# Side-chain edits in a minibinder against cytochrome c oxidase assembly factor 6 homolog

The target is cytochrome c oxidase assembly factor 6 homolog, from Eutheria.

Target sequence: MDFSCVVKIPSLSPLGMAAPSMKERQACWGARDEYWKCLDENTEDASQCKKLRSSFESSCPQQWIKYFDKRRDYLKFKEKFEAGQFQPSKTTAKS

Starting minibinder: GEEEDEELEIEWYADMKDLASLIKAKIERASSEAELKRIIGALREFKEMMKSEAGDDEFDRILWKIVRVVIDEIIREIEELLRKQ

The predicted pose of the binder on its target:
């Protein structure tokens, strides 16, 4: 089982492993992790995580931000799906 | 295409294939039409969460296309099962 994003990404071309690229990835992934942890702890009010969102946005390339946002939604759906907890948002009343 | 975008697209496709395998296992274990219909509802909610919006660039549209292709295929499979019941 792969617990590291570095191992999962073949993007580490020989040139892409230069020190600035590695440091940028570490900062981006670290900011992502802190932001995701905050979201996990504040599931009903993401506004509590605004500072960490800003750090995430400033630490990561735009495409990584887009990707990680979608991936987090996917991981949350997958978790609920595995647990058998299908929750339709705002549709329990009439439609 | 762009090396960074292609890498993320490959990872995303792998994530969607993993999800598809999980869903198929749930379908095989489903014991009722109501359970299958709940799975469809969840998949449609997931699609809405992943849907590309106006102003999105090509990268966003590719990620959305990957989701749509994988999820719609699963929904068709469930609908076929419901039709045979």
């Amino acid at each position: 089982m792969d617990f590291s994003c570095v191992v999962k990404i073949p993007s580490l071309s020989p040139l892409g492993m230069a020190a600035p690229s590695m440091k940028e990835r570490q900062a981006c992934w670290g900011a992502r992790d802190e932001y995701w942890k905050c979201l996990d702890e504040n599931t009903e009010d993401a506004s509590q995580c605004k500072k960490l969102r800003s750090s995430f946005e400033s630490s990561c390339p735009q495409q990584w931000i887009k990707y990680f946002d979608k991936r987090r939604d996917y991981l949350k759906f997958k978790e609920k799906f595995e647990a058998g907890q299908f929750q339709p948002s705002k549709t329990t009343a009439k439609s | 295409g762009e090396e960074e975008d292609e890498e993320l697209e490959i990872e995303w496709y792998a994530d969607m294939k993993d999800l598809a395998s999980l869903i198929k296992a749930k379908i095989e274990r489903a014991s009722s039409e109501a359970e299958l219909k709940r799975i469809i509802g969840a998949l449609r909610e997931f699609k809405e969460m992943m849907k590309s919006e106006a102003g999105d660039d090509e990268f966003d549209r590719i990620l959305w296309k990957i989701v749509r292709v994988v999820i719609d295929e699963i929904i068709r499979e469930i609908e076929e099962l419901l039709r045979k019941q």

All structures and binding outcomes described here are computed predictions, not measurements.

## The aromatic face and its edges

The first mutant, W12F in helix 1 with F46Y in helix 2, ranks far worse than the reference, meaning the best design so far, here the starting one. The binder's Trp12 lies against target Tyr67, Lys70, Arg71 and Tyr74, whereas the smaller Phe12 reaches only Tyr67. Tyr46 keeps the original ring's contacts with target Tyr74 and Phe77. The shrunken footprint at position 12 may contribute, but neither edit is isolated.

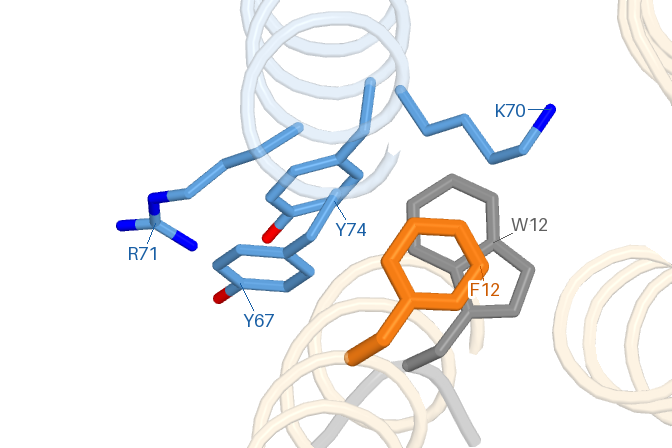
W12F beside target Tyr67, Lys70, Arg71 and Tyr74, with the old side chain gray, the new one orange and target residues blue. Each close-up shows one of several predicted models, with close polar atoms joined by dashes; only those that persist from model to model count as bonds in the text.

Combining W12I, D57Y and L63N also ranks far worse. No reliable binding pose emerges, so the new contacts are unknown. The edits remove the binder's broad indole, a loop carboxylate paired with target Lys66, and a helix 3 leucine resting on target Lys70.

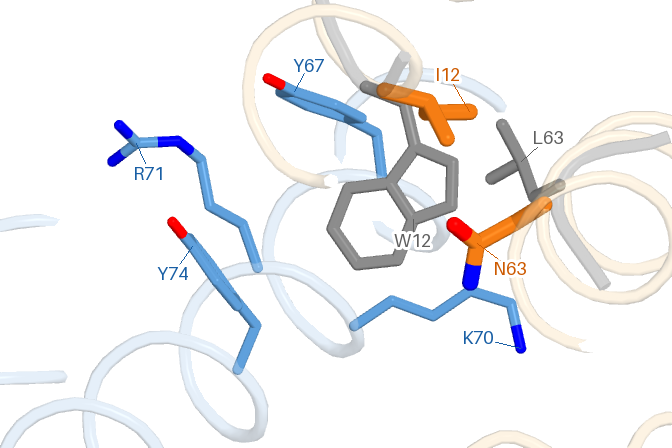
W12I and L63N laid onto the earlier pose, with target Tyr67, Lys70, Arg71 and Tyr74.

With E7L, L8M and E11D in helix 1, the mutant ranks worse. Binder Leu8 contacts target Trp64 and Tyr67; the more flexible Met8 gives up Tyr67 and reaches target Arg25 and Trp29. Positions 7 and 11 remain marginal, and binder Trp12 loses target Lys70. Contact with the target's main helix may matter more than reach beyond it.

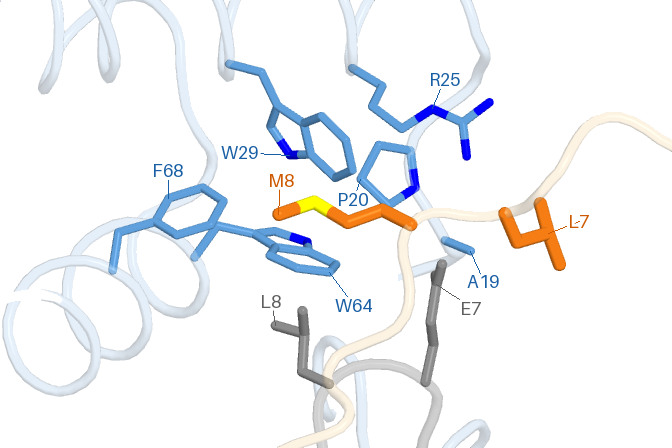
L8M and E7L, the old binder laid onto the new pose, with target Arg25, Trp29, Trp64 and Phe68.

The mutant D15E, F46Y, M50Q ranks worse. In a shifted pose, binder Glu15 preserves the salt bridge to target Arg71 and adds a hydrogen bond to target Tyr74, while Tyr46 keeps its partners. In helix 2, polar Gln50 only grazes target Lys70 and Asp73, which methionine covered. That loss, and binder Glu53 approaching the like-charged Asp73, could outweigh the added bond.

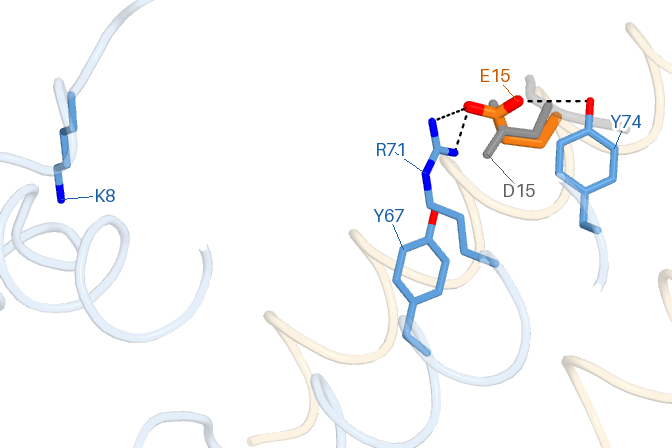
D15E with target Tyr67, Arg71 and Tyr74.

E7K, I23T and F46L together rank about the same as the reference. Binder Thr23, in helix 1, still meets target Phe81, and Leu46 still meets target Tyr74 and Phe77. Lys7 sits near the like-charged target Arg25, but the pose moves and binder Glu11 forms a salt bridge with target Arg71, so gains and losses may cancel.

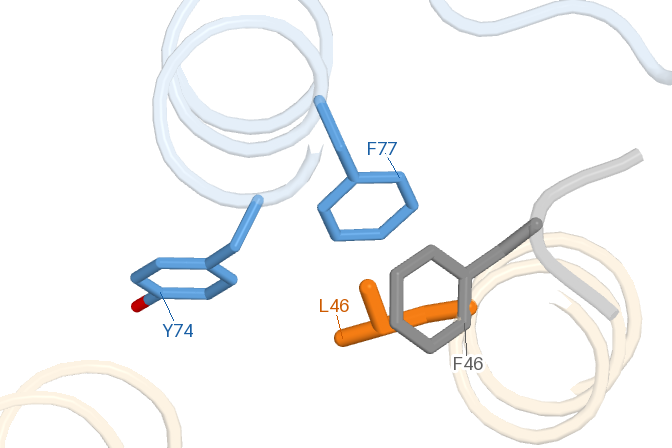
F46L with target Tyr74 and Phe77.

A worse ranking follows L22I, R38Q and L63Y. Binder Ile22, in helix 1, adds target Lys78 to its contacts with Phe81 and Glu82, while position 38 stays at the fringe of target Phe86. The bulky Tyr63 trades target Lys70 for Lys66 and Tyr67, and binder Asp60 no longer packs against Lys66. Crowding around helix 3 is one possible explanation.

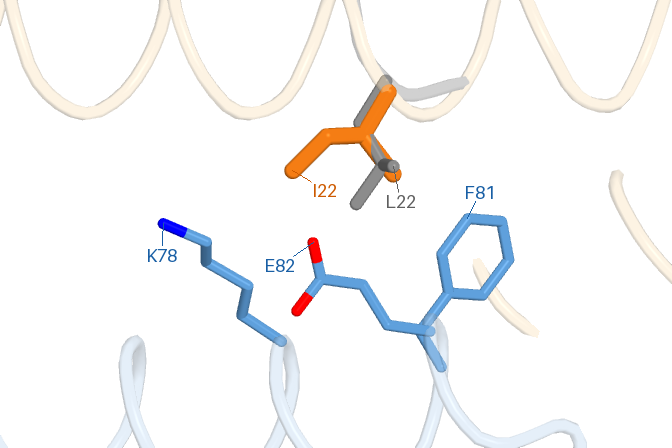
L22I, the old binder laid onto the new pose, with target Lys78, Phe81 and Glu82.

Pairing E11L with F46Y leaves the ranking about level. Where binder Glu11 only brushes target Tyr67, the nonpolar Leu11 settles against both Trp64 and Tyr67. Tyr46 retains its usual neighbours. The pose shifts, however, separating binder Trp12 from target Arg71 and binder Phe59 from Tyr67, which may offset the new packing.

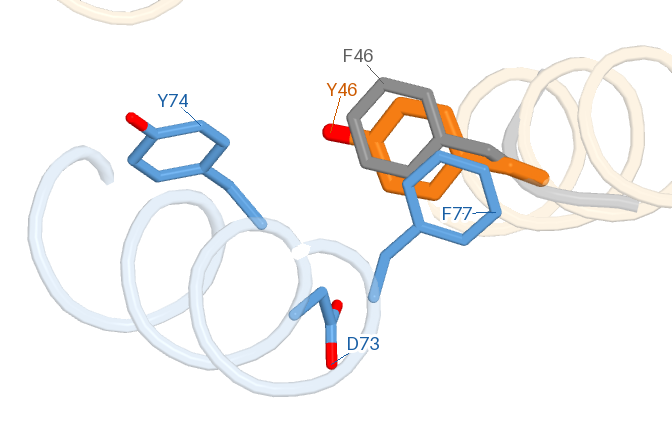
F46Y, the old binder laid onto the new pose, with target Asp73, Tyr74 and Phe77.

The mutant K24R, F46Y likewise ranks about the same. Position 24 in helix 1 makes no lasting target contact with either side chain, and Tyr46 again lies on target Tyr74 and Phe77. The added hydroxyl thus appears tolerable while the binder retains Trp12.

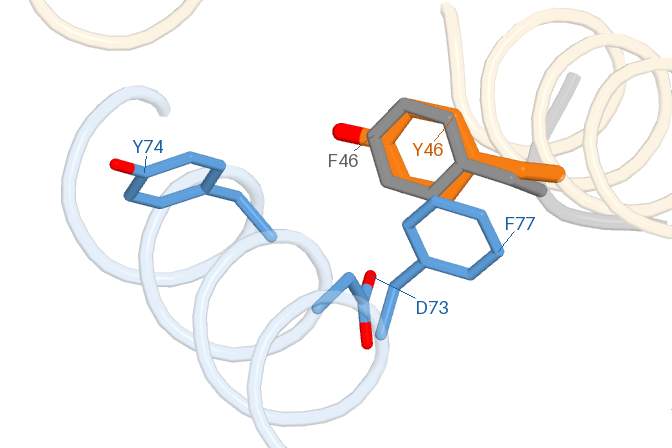
F46Y with target Asp73, Tyr74 and Phe77.

## The flanking lysines and the binder's N-terminal end

D18E, A42S and D60E give a mutant that ranks better and becomes the reference, so all three edits carry forward. Binder Glu18 in helix 1 and Glu60 in helix 3 keep the salt bridges to target Lys78 and Lys66, respectively. Ser42 in helix 2 stays on target Phe77 and exchanges Phe86 for Phe81 as the pose adjusts. Longer acidic side chains may reach the lysines more comfortably, though no edit can be credited alone.

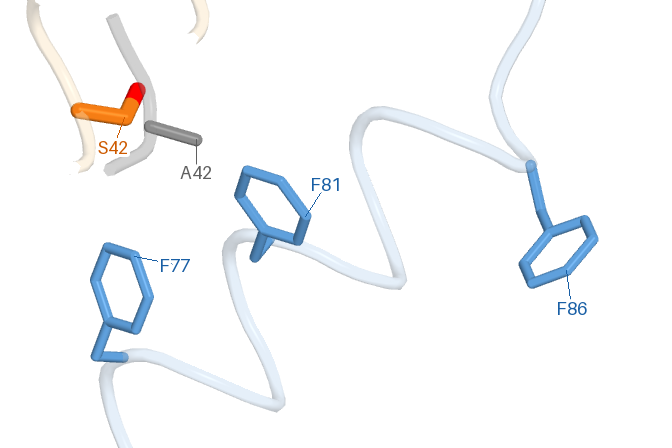
A42S with target Phe77, Phe81 and Phe86.

Against this new reference, D5K with F59Y ranks worse. Near the start of helix 1, Lys5 loses the aspartate's faint contact with target Gln63. In helix 3, Tyr59 touches target Gln63 and Tyr67 just as phenylalanine does, while binder Met50 leaves target Asp73. These small differences do not clearly explain the result.

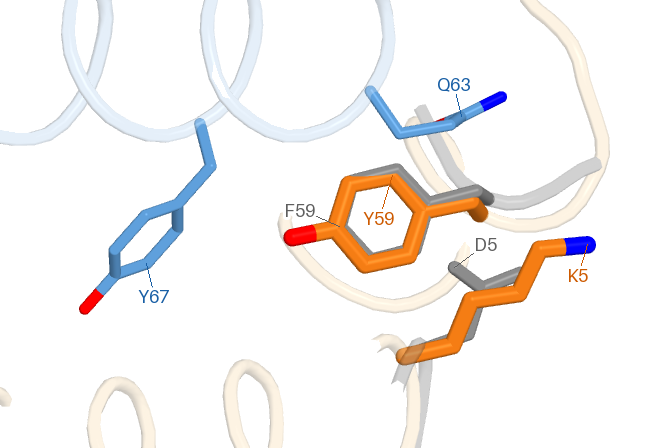
F59Y and D5K with target Gln63 and Tyr67.

The mutant carrying F46L and E60Y ranks far worse. Binder Tyr60 lies along target Lys66 and Lys70 but cannot form a salt bridge. Leu46 keeps its partners, yet in the altered pose binder Trp12, Leu19 and Met50 each lose packing. Since F46L appeared earlier in a level mutant, the lost charge is the likelier cause, although the backgrounds differ.

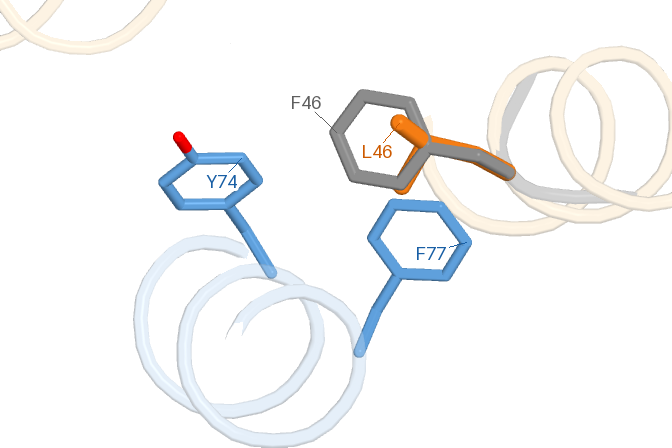
F46L, the old binder laid onto the new pose, with target Tyr74 and Phe77.

E4F, R29E and E60I rank worse in combination. In helix 1, Phe4 extends the contact with target Pro20 to Arg25 and Trp64, and position 29 stays clear of the target. Binder Ile60 contacts target Lys66 and Tyr67 without pairing charges. Added nonpolar contact again seems a poor substitute for that salt bridge.

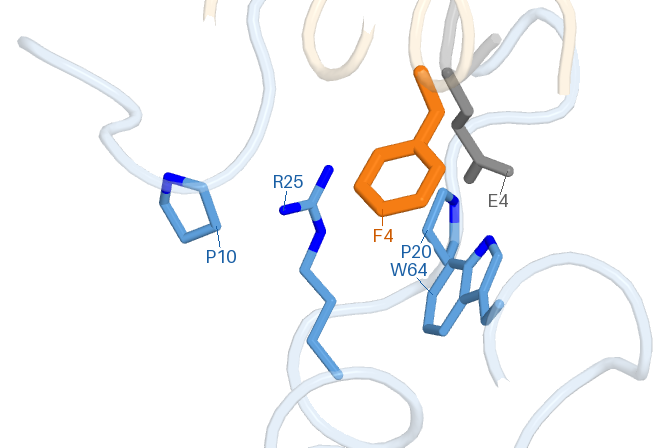
E4F with target Pro10, Pro20, Arg25 and Trp64.

With D5F and L63I, the ranking is again worse. Binder Phe5 meets target Pro14 instead of brushing Gln63, and Ile63 keeps the leucine's present contact with target Tyr67. The pose shifts, drawing binder Trp12 off target Lys70 and binder Met50 off target Asp73. A peripheral gain may come at the expense of the central fit.

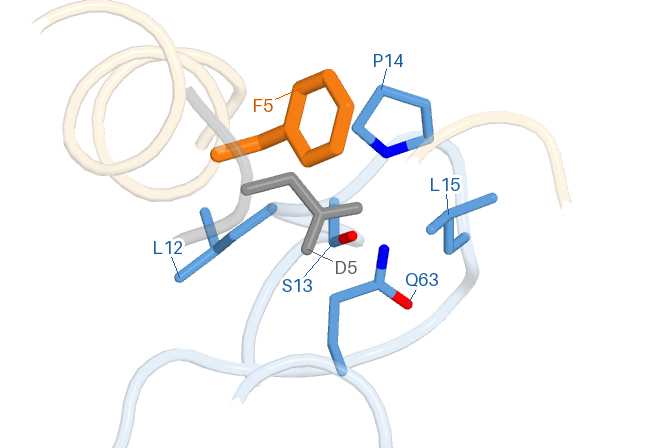
D5F, the old binder laid onto the new pose, with target Leu12, Ser13, Pro14, Leu15 and Gln63.

## Helix 1 along the target's aromatic rings

E7Q with I23V ranks about level with the reference. Neither residue at binder position 7 holds a steady target contact here, and Val23 meets target Phe81 as isoleucine does, suggesting that a smaller branched side chain suffices.

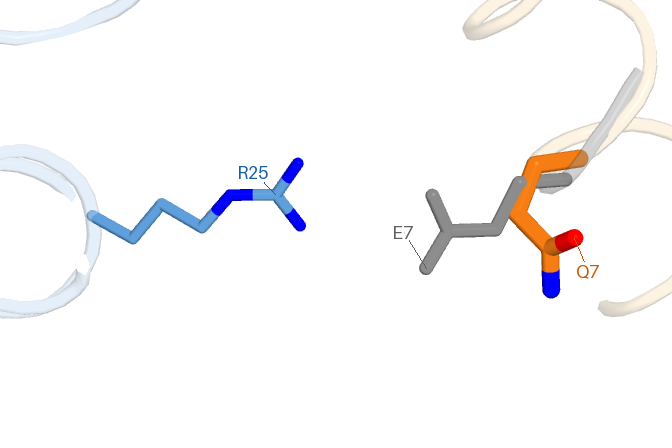
E7Q with target Arg25.

Combining E11M with I23V ranks better, and both edits enter the reference. Binder Met11 packs against target Trp64 and Tyr67, where glutamate hardly engages, and Val23 stays on target Phe81. Binder Asp15 and Glu18 gain hydrogen bonds to target Tyr67 and Tyr74, respectively, although binder Phe59 leaves Tyr67. Because I23V was just part of a level mutant, Met11 probably drives the gain. Leu11 reached the same rings without benefit in another background, so methionine's flexibility or the accompanying edits may matter.

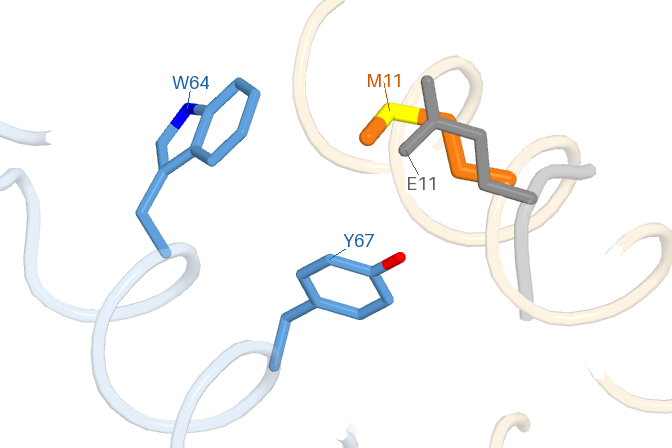
E11M with target Trp64 and Tyr67.

The mutant W12F, A25R, L43I ranks about the same as this updated reference. Binder Phe12 again retains only target Tyr67, and Arg25 in helix 1 makes no steady contact. In helix 2, Ile43 engages target Phe77 and Phe81, which leucine did not hold. This packing may compensate for the smaller ring; in any case, Trp12 is not indispensable in every setting.

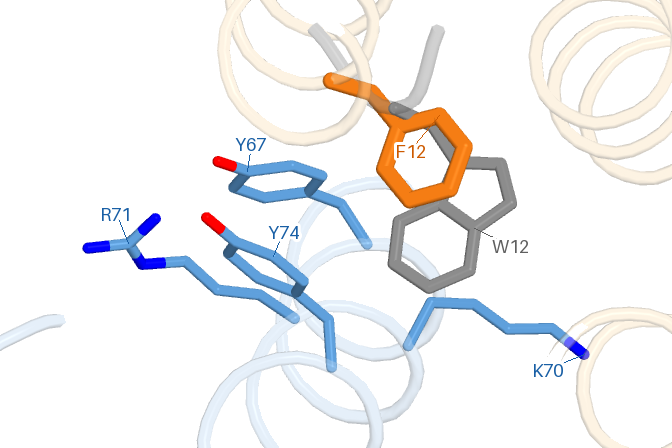
W12F with target Tyr67, Lys70, Arg71 and Tyr74.

Repeating W12F with F46Y on the current reference ranks far worse. Binder Phe12 touches target Tyr67 and Lys70 but loses Arg71 and Tyr74. Tyr46 keeps its contacts, while binder Met50 also leaves Tyr74 and binder Asp15 loses its bond to Tyr67. Each edit has appeared in level mutants, so the pair may be what is costly, perhaps by disturbing Tyr74 from two sides.

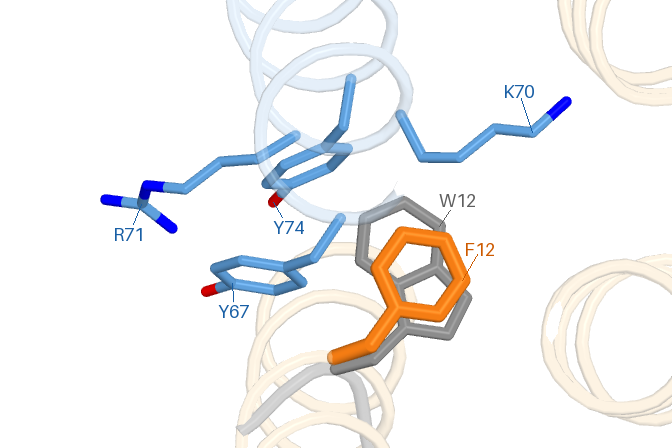
W12F with target Tyr67, Lys70, Arg71 and Tyr74.

M16H with F59L ranks far worse. In helix 1, the more polar His16 still contacts target Tyr74, but that ring loses its hydrogen bond with binder Glu18 and its packing with binder Met50. The smaller Leu59 keeps target Gln63 and lets go of Lys66. Either change could be responsible.

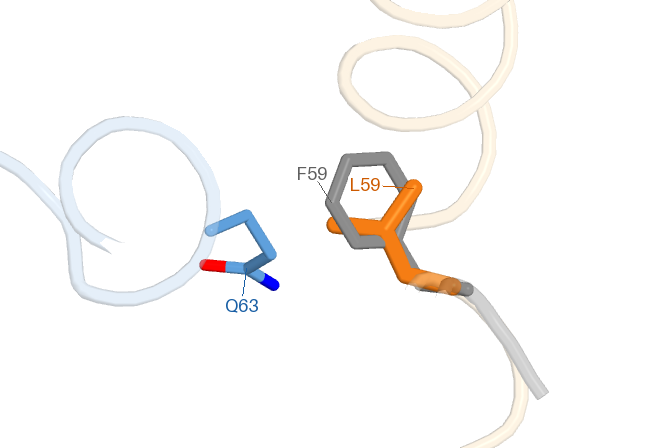
F59L, the old binder laid onto the new pose, with target Gln63.

The mutant E18Y, L19I, F59Y also ranks far worse. Binder Tyr18 rests on target Lys78 and hydrogen-bonds to Glu82, forfeiting the salt bridge and the bond to Tyr74. Ile19 keeps target Tyr74 and Phe77, while Tyr59 loses target Lys66. The pose shifts and helix 1 picks up contacts near the target's N-terminus, which apparently do not repay these losses.

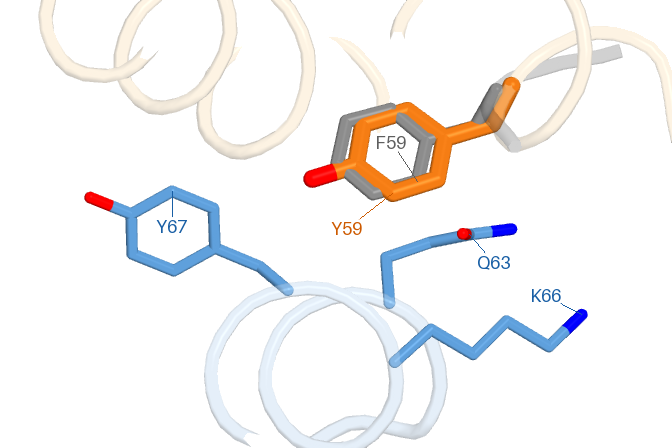
F59Y, the old binder laid onto the new pose, with target Gln63, Lys66 and Tyr67.

## The interface as a whole

The best design carries E11M, D18E, I23V, A42S and D60E. It ranks better than the start, and its interface is predicted with confidence.

Final sequence: GEEEDEELEIMWYADMKELASLVKAKIERASSEAELKRIIGSLREFKEMMKSEAGDDEFERILWKIVRVVIDEIIREIEELLRKQ

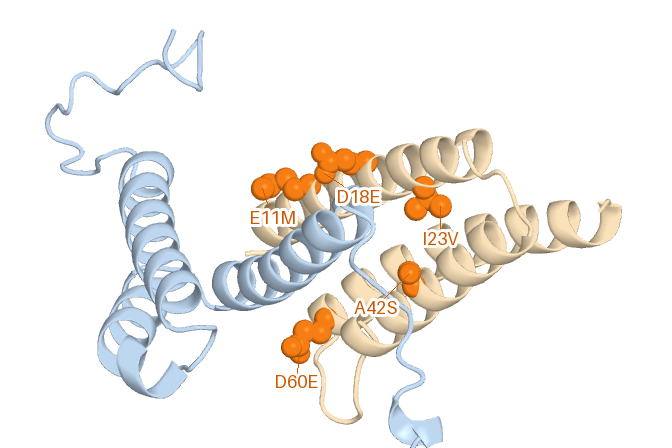
The final complex, target pale blue and binder pale orange, with side chains that differ from the start as orange spheres.

The predictions favor nonpolar cover along the target's helical row of Trp64, Tyr67, Tyr74, Phe77 and Phe81. On the binder, Leu8 and Met11 cover the first two rings, and Trp12 spans from Tyr67 to Tyr74. Met16, Leu19, Phe46 and Met50 surround Tyr74, while Val23, Ile39 and the small Ser42 meet Phe81. Position 23 accepts smaller side chains, and position 46 accepts leucine or tyrosine in some backgrounds.

They also favor acidic partners for the target's basic residues: binder Asp15 for Arg71, Glu18 for Lys78, and Asp57 and Glu60 for Lys66. Every mutant that removes the charge at 18, 57 or 60 ranks worse or far worse, as does every one that replaces Phe59 or Leu63, though always alongside other edits.

The changes to avoid, on these predictions, are trading those salt bridges for bulk, combining Phe12 with Tyr46, placing polar residues at binder positions 16 or 50, and pursuing peripheral contacts that loosen the packing on the target's central helix.